# Redesigning a nanobody against a uroporphyrinogen III synthase domain

The target is a tetrapyrrole biosynthesis uroporphyrinogen III synthase domain-containing protein from Nitrososphaerota.

Target sequence: MGFKYESPNELMVVKLIEEINKGTIDVITFTSPPSAQGLFRIATNHSLEQSLERSLNAKVIVTVIGPSTRMILEENNVFVDVMPDIYKMGPMIKALSEFVKYGSYKDRL

Starting nanobody, numbered sequentially along the chain: EVQLVESGGGLVQTGDSLRLSCAASGSTFSEHQFAWFRQAPGKQRELVARVTSLGNTNYADFAKVRFTISRDTAKQTVYLQMSSLRPEDTAVYYCAVPINAFFYWGQGTQVTVSS

Backbone model:
Amino acid sequence: MGFKYESPNELMVVKLIEEINKGTIDVITFTSPPSAQGLFRIATNHSLEQSLERSLNAKVIVTVIGPSTRMILEENNVFVDVMPDIYKMGPMIKALSEFVKYGSYKDRL
Amino acid sequence: EVQLVESGGGLVQTGDSLRLSCAASGSTFSEHQFAWFRQAPGKQRELVARVTSLGNTNYADFAKVRFTISRDTAKQTVYLQMSSLRPEDTAVYYCAVPINAFFYWGQGTQVTVSS
């Protein structure tokens, strides 16, 4: 069987991974475990998992909504930079804004 | 609240090994990621190594071969094992924990490597 079906959503995710690897993405937010799992699954399917891990651990600000999503990142060897005290979208955006505003160590790398 | 206290620094010679310790108190140790940073005189603070709550590690390029980060939940302590030390490794070494949007820092421990 020589054909690999790739959905339009998968192709968009591959392009996102390529942009992350090129250094054009400053912040990535993960709001659910399935979306985080999907990113890494698609990266593996396209042999991009090692480069994605390196890029996400470099200057990209990795933001998650809560502990379940953080665990997916950690299982894939990615460090989380921002997680809110309250696991909702509003608090997550506020925490990210504070991280960006007050200068993370990643701004100085 | 999490409090961090680094120890184990000192004056050593080129080629020596040294183990830094970071005692963490207050919050639940097992839930946190930890990092070691260093700051040489006149330079910006730079990442040395990180460890996730699951024990996965990540290193700066200069540290990958010579340094090892580890954590011990029973002792609530994070370690930085440094080997083959060089004068360029002279710096104040800081333990750090990211909580919410901020890193919380210890006061640091001085490592001085003489020729």

Nothing here was measured: the structures and the effects on binding all come from computer prediction.

## Glu31→Asp + Asn100→Ser

The nanobody's Glu31, in CDR1, grazes the target's Arg70, while Asn100, in CDR3, rests against the target's Asp85. Together the changes are predicted to improve binding, and this design becomes the parent.

Asp31 hydrogen bonds to Arg70 through its backbone, and Ser100 lies lightly along the target's Asp81–Asp85 stretch and Ala95. Shorter side chains may let both loops settle better, though neither change can be credited alone.

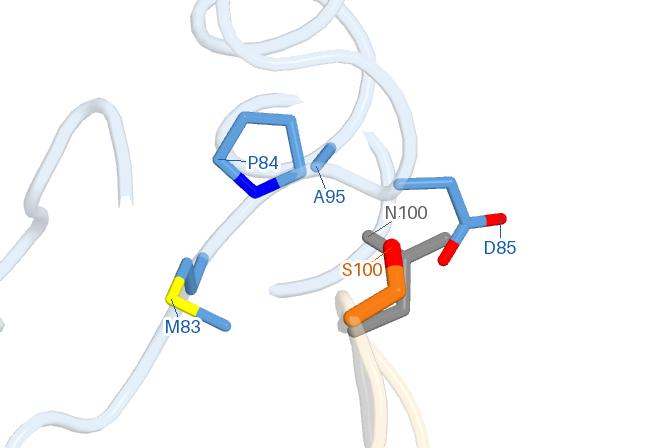
Asn100→Ser beside the target's Met83, Pro84, Asp85 and Ala95, with the old side chain in gray, the new one in orange and target residues in blue. Dashes in these pictures mark polar contacts in a single prediction; the description keeps to bonds found in a majority of the models.

## Asn58→Trp

Asn58, in the nanobody's CDR2, lies against the target's Phe79. With tryptophan here, the design is predicted to bind much worse.

Trp58 meets the target's Asn57 instead, and the nanobody shifts. New contacts form elsewhere, but its Gln44 loses the target's Arg108 and its Arg50 loses a hydrogen bond to the target's Tyr105. The large ring probably does not fit the original arrangement.

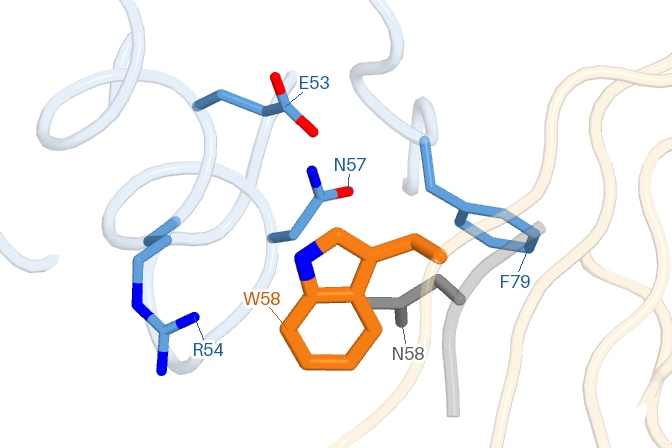
Asn58→Trp with the target's Glu53, Arg54, Asn57 and Phe79.

## Ala101→Arg

In CDR3, Ala101 nestles against Ala95, Glu98 and Phe99 of a target helix. Arginine is predicted to impair binding severely, leaving no reliable placement for the nanobody. Although the target's Glu98 offers an opposite charge, a spot that suits a methyl group likely has no room for so long a side chain.

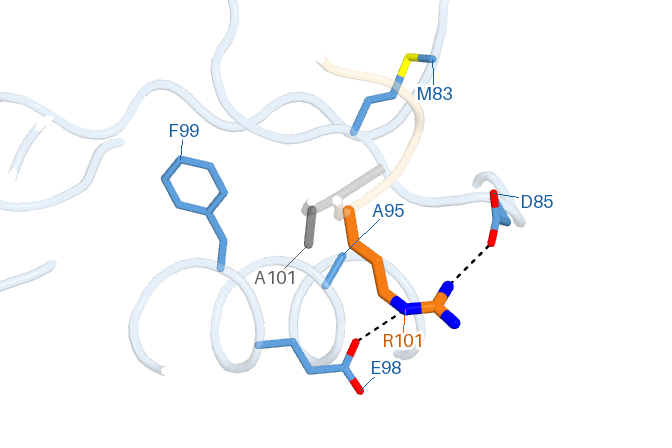
Ala101→Arg with the target's Met83, Asp85, Ala95, Glu98 and Phe99.

## Ser100→Gly

The parent's Ser100 brushes the target's Asp81–Asp85 stretch and Ala95. Removing its side chain is predicted to impair binding.

Gly100 stays near only Asp81, Val82 and Met83, and the nanobody's Asn56 no longer packs against the target's Asn77. Serine's light contacts may matter, or glycine may leave CDR3 too flexible.

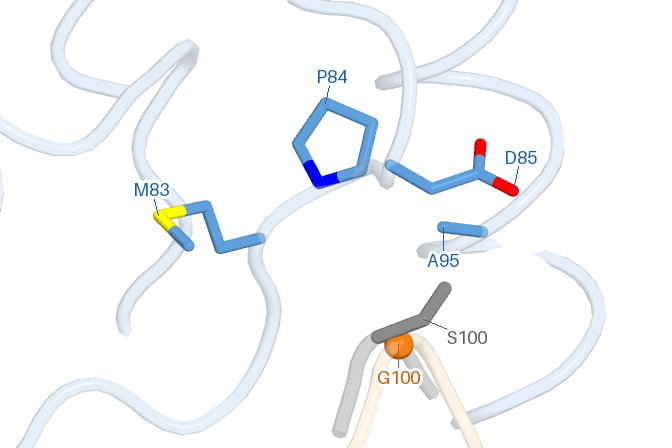
Ser100→Gly with the target's Met83, Pro84, Asp85 and Ala95.

## Val51→Ala

Val51, in CDR2, makes only glancing contact with the target's Phe79. The alanine version is predicted to bind worse. That contact persists, so the interface offers no explanation; valine may support the loop from within the nanobody.

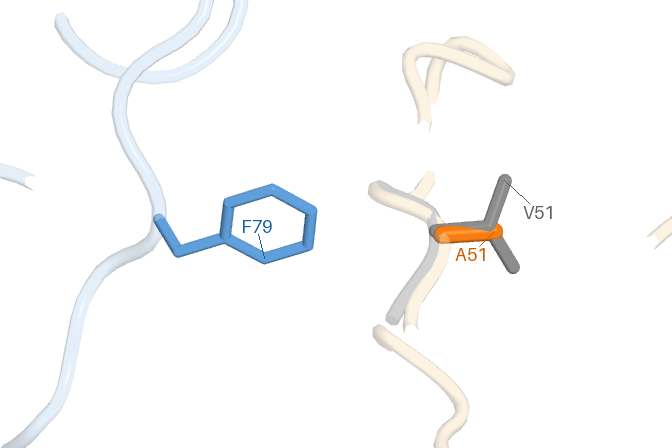
Val51→Ala near the target's Phe79.

## Phe102→Leu

The ring of the nanobody's Phe102, in CDR3, leans on the target's Glu98. Predicted binding is far worse with leucine, which keeps no lasting contact with the target. Being hydrophobic is apparently not enough: the reach and flat face of the ring seem to count.

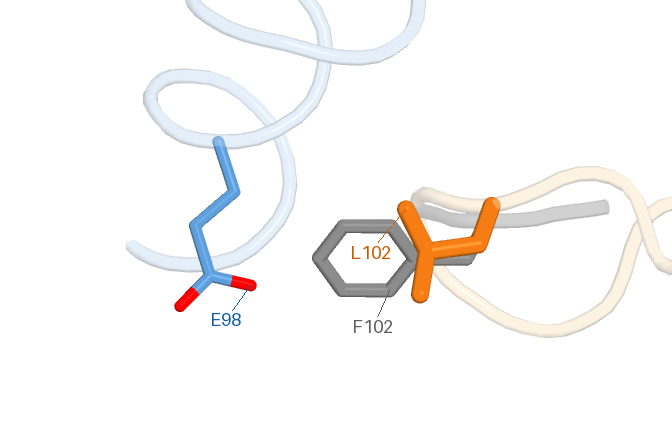
Phe102→Leu beside the target's Glu98.

## Asn58→Asp + Phe102→Gly

In the parent, Asn58 touches the target's Phe79 and Phe102 touches its Glu98. This pair of changes is predicted to impair binding.

Asp58 still packs against Phe79, whereas Gly102 loses steady contact. The missing ring is a plausible cause, but this design cannot separate the two changes.

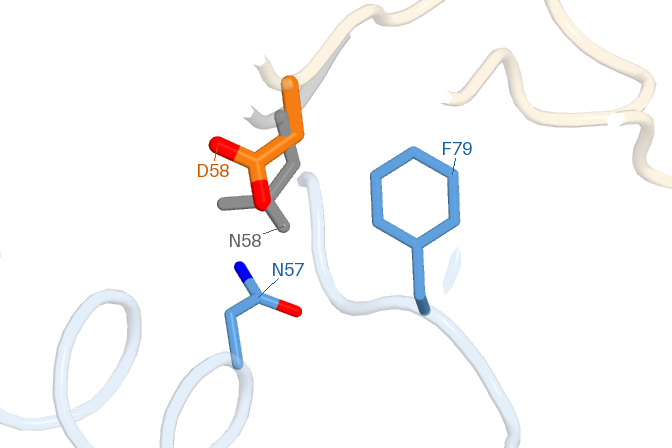
Asn58→Asp with the target's Asn57 and Phe79.

## Asn56→Glu

Asn56, in CDR2, hydrogen bonds to the target's Asn77 and to the backbone of its Glu74. With glutamate, the design is predicted to bind far worse, and its position on the target becomes uncertain. Glutamate cannot donate hydrogen bonds as the amide does, and it probably brings an unwelcome negative charge close to Glu74.

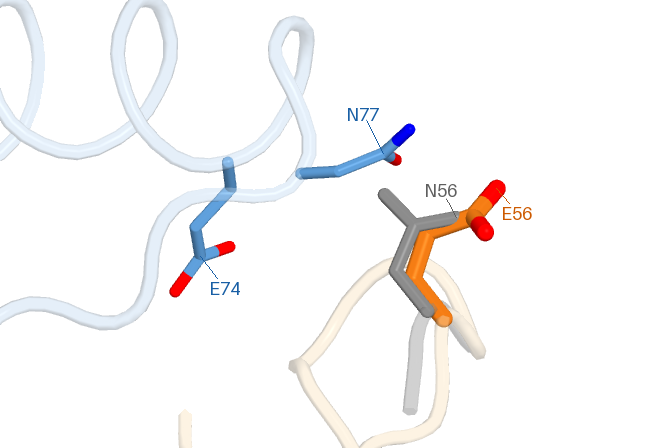
Asn56→Glu with the target's Glu74 and Asn77.

## Arg50→Glu

Arg50, in the nanobody's CDR2, has many partners on the target. It packs against Phe79, forms a salt bridge with Asp81 and hydrogen bonds to Tyr105 and the Asn57 backbone, though it also sits near the positive Lys106.

Reversing its charge is predicted to impair binding greatly, and no dependable complex emerges. Any relief near Lys106 is presumably outweighed by lost bonds and repulsion from Asp81.

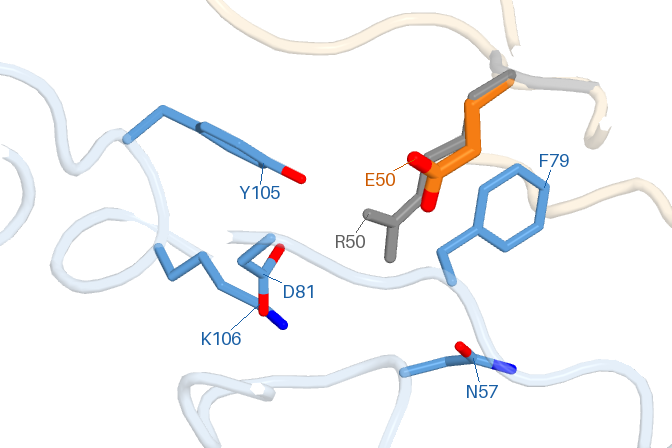
Arg50→Glu laid onto the parent's pose, with the target's Asn57, Phe79, Asp81, Tyr105 and Lys106.

## Arg50→Ile + Asn58→Thr

Both of these CDR2 residues lie against the target's Phe79, with Arg50 adding its polar network. The design is predicted to bind much worse, again without a trustworthy pose. Isoleucine can supply none of arginine's side-chain hydrogen bonds, which would explain the result, although Thr58 may share the blame.

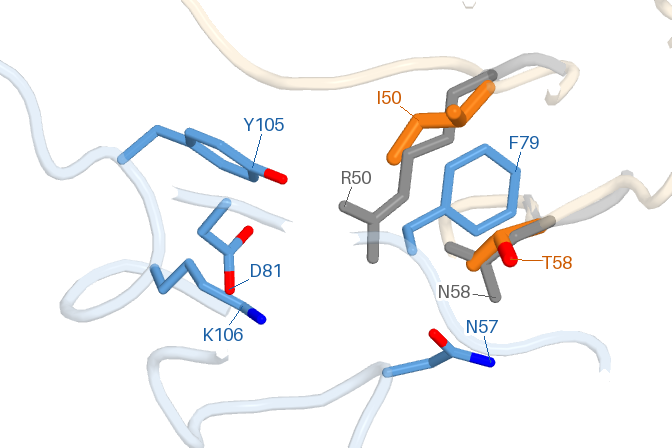
Arg50→Ile + Asn58→Thr laid onto the parent's pose, with the target's Asn57, Phe79, Asp81, Tyr105 and Lys106.

## Leu54→Asn

Leu54, in CDR2, covers Met71, Glu74 and Glu75 on a target helix. Asparagine is predicted to impair binding. It keeps only the Glu74 contact, suggesting that this patch prefers a nonpolar side chain that can lie across methionine and the carbon stems of the glutamates.

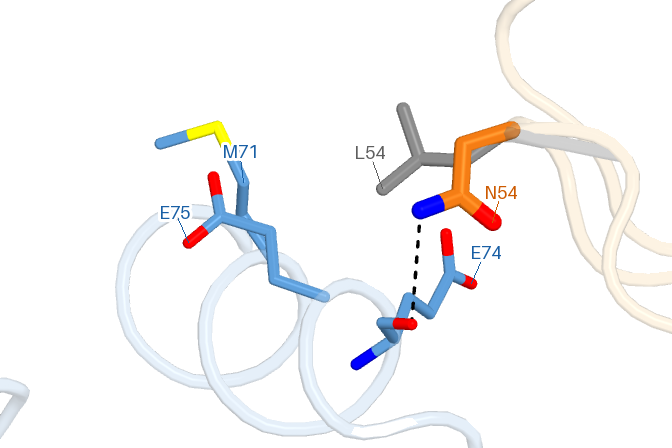
Leu54→Asn with the target's Met71, Glu74 and Glu75.

## Ser53→Asn + Asn56→Trp

The nanobody's Ser53 hydrogen bonds to the target's Glu74 through both backbone and side chain, while Asn56 bonds to Glu74 and Asn77. Changing both is predicted to impair binding sharply, and the nanobody finds no convincing position. Larger residues probably disrupt this close-fitting polar cluster, but either could be responsible.

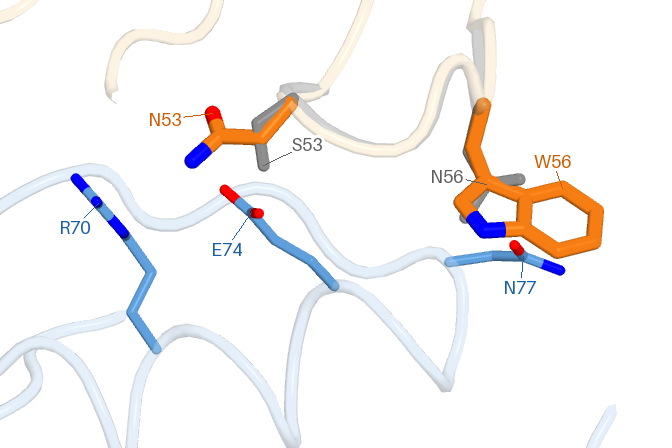
Ser53→Asn + Asn56→Trp with the target's Arg70, Glu74 and Asn77.

## Pro98→Lys

The nanobody's Pro98, in CDR3, has no stable contact with the target. With lysine, the design is predicted to bind better, and it takes over as the parent.

Lys98 packs against the target's Asp81 and hydrogen bonds to its backbone. The rest of CDR3 engages further: Ser100 bonds to the target's Met83 backbone, Ala101 reaches its Val82, and Phe102 reaches its Phe99. These gains seem to outweigh the loss of framework contacts from Phe37 and Gln44, and of the Ser53 backbone bond. Removing proline's rigidity may also help.

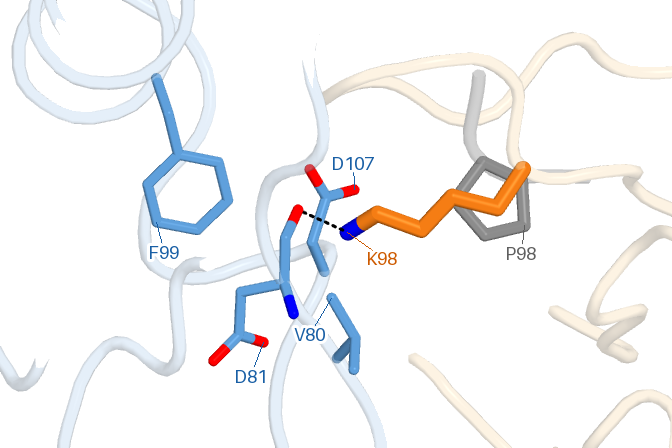
Pro98→Lys with the target's Val80, Asp81, Phe99 and Asp107.

## Thr52→Arg + Asn58→Leu

In CDR2, Thr52 fits against the target's Glu74 and Phe79, and Asn58 also touches Phe79. The combination is predicted to bind far worse than the new parent, with no credible docked structure. Arginine may be too large for threonine's place, though the effect of Leu58 cannot be separated out.

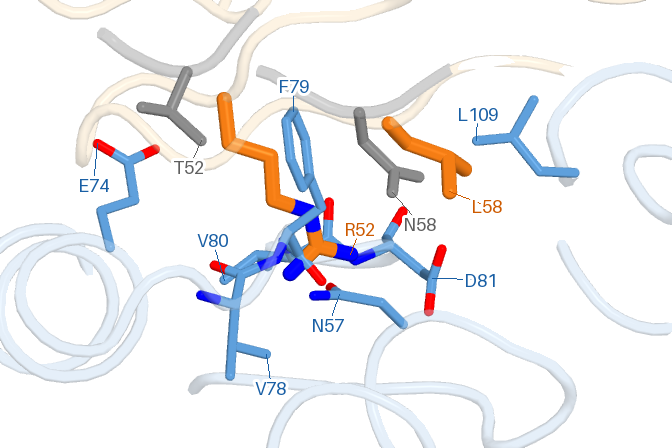
Thr52→Arg + Asn58→Leu laid onto the parent's pose, with the target's Asn57, Glu74, Val78, Phe79, Val80, Asp81 and Leu109.

## Asn58→Asp

This time the nanobody's Asn58, which rests on the target's Phe79, is changed alone. Predicted binding is essentially unchanged, and the parent stays.

Asp58 keeps the contact, so size probably matters more than charge here. This also points to Phe102→Gly as the trouble in the earlier pairing, although the parent was different then.

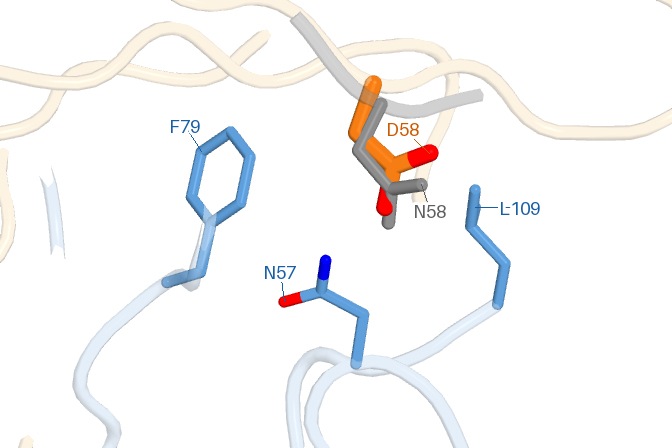
Asn58→Asp with the target's Asn57, Phe79 and Leu109.

## Asn58→Asp + Lys98→Leu

The parent's Asn58 contacts the target's Phe79, and its Lys98 bonds to the backbone of the target's Asp81. These changes are predicted to impair binding.

Asp58 and Leu98 still touch the same partners, but the hydrogen bond to Asp81 is gone and the nanobody's Phe102 leaves the target's Phe99. New contacts from Phe37 and the Ser100 backbone evidently do not compensate. Since Asp58 alone made little difference, losing lysine's amino group is the likely cause.

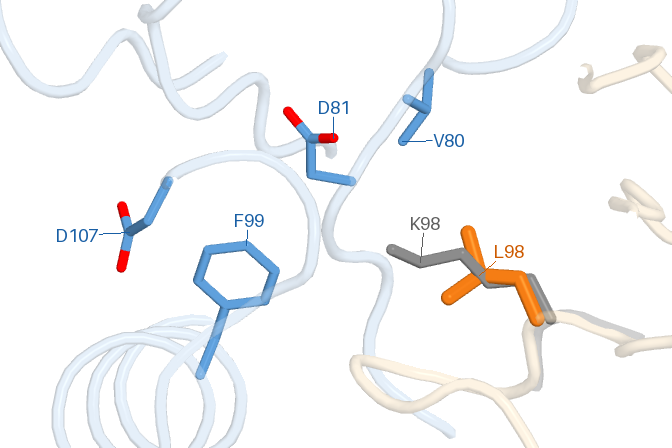
Lys98→Leu with the target's Val80, Asp81, Phe99 and Asp107.

## Phe102→Arg

The nanobody's Phe102 now lies against the target's Glu98, Phe99, Tyr102 and Gly103. Arginine here is predicted to bind worse. It forms a salt bridge with Glu98 but gives up the broader packing. As with leucine and glycine, nothing seems to replace the aromatic ring.

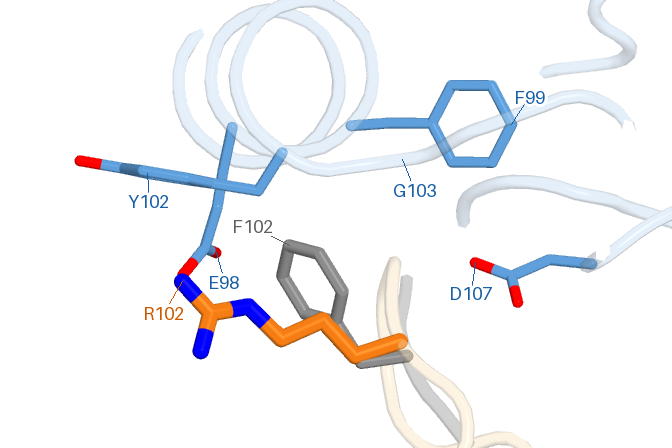
Phe102→Arg with the target's Glu98, Phe99, Tyr102, Gly103 and Asp107.

## Val51→Ile

The nanobody's Val51 only skims the target's Phe79. Isoleucine is predicted to leave binding about the same and is not kept. It makes the same faint contact and, unlike alanine, may preserve the branched bulk that supports CDR2.

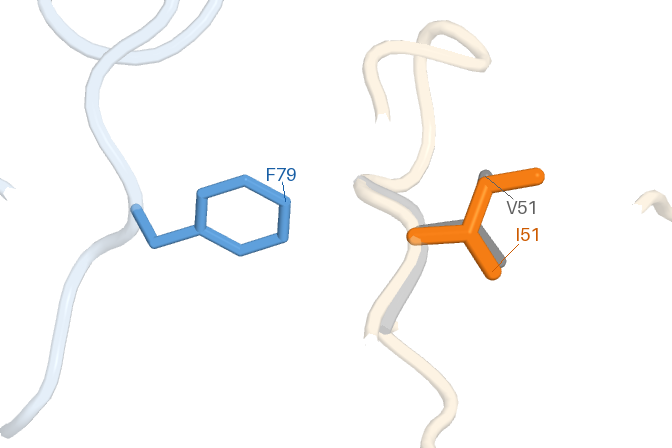
Val51→Ile near the target's Phe79.

## Thr57→Gly

Thr57, in the nanobody's CDR2, is also at the fringe of the target's Phe79. Glycine is predicted to improve binding, and the change is kept.

Gly57 itself still hardly touches the target. Nearby, though, the Ser53 backbone regains its hydrogen bond to the target's Glu74, and Asn56 regains its bond to that residue's backbone. The framework's Gln44 also bonds to the target's Lys106. Glycine's backbone freedom may let CDR2 seat more comfortably.

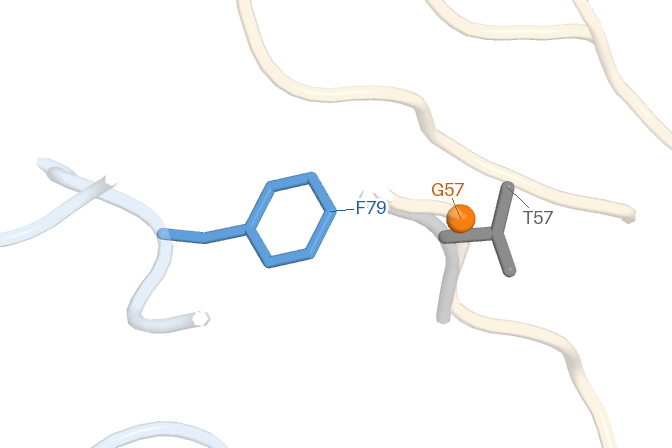
Thr57→Gly near the target's Phe79.

## The resulting nanobody

The best design carries Glu31→Asp + Thr57→Gly + Pro98→Lys + Asn100→Ser. It is predicted to bind far better than the starting nanobody, and its interface is modelled with confidence.

Final sequence: EVQLVESGGGLVQTGDSLRLSCAASGSTFSDHQFAWFRQAPGKQRELVARVTSLGNGNYADFAKVRFTISRDTAKQTVYLQMSSLRPEDTAVYYCAVKISAFFYWGQGTQVTVSS

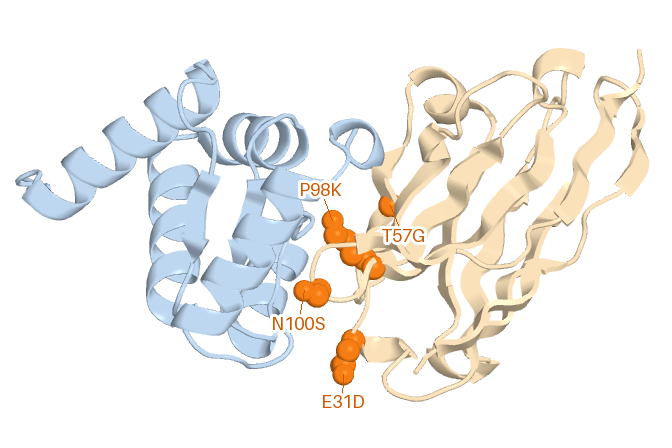
The final complex, with the target in pale blue, the nanobody in pale orange and the side chains that differ from the start as orange spheres.

## What this target wants from a binder

Around the target's Glu74, Asn77 and Phe79, the predictions favor a closely fitted CDR2. That means arginine at nanobody position 50, compact polar residues at 52, 53 and 56, and nonpolar leucine at 54. Position 51 suits valine or isoleucine, 57 favors glycine, and 58 accepts asparagine or aspartate.

In CDR3, they favor lysine at 98 and serine at 100, which bond to the backbone of the target's Asp81 and Met83. A small alanine at 101 and an aromatic ring at 102 then cover the helix around the target's Phe99. The nanobody's Asp31 adds a backbone bond to the target's Arg70, though it was never tested alone.

The predictions argue against bulky residues at nanobody positions 58 and 101, negative charge at 50 and 56, and trimming the side chains at 51, 100 and 102. A nearby glutamate on the target is not reason enough to add arginine: here, shape and well-placed hydrogen bonds appear to matter more.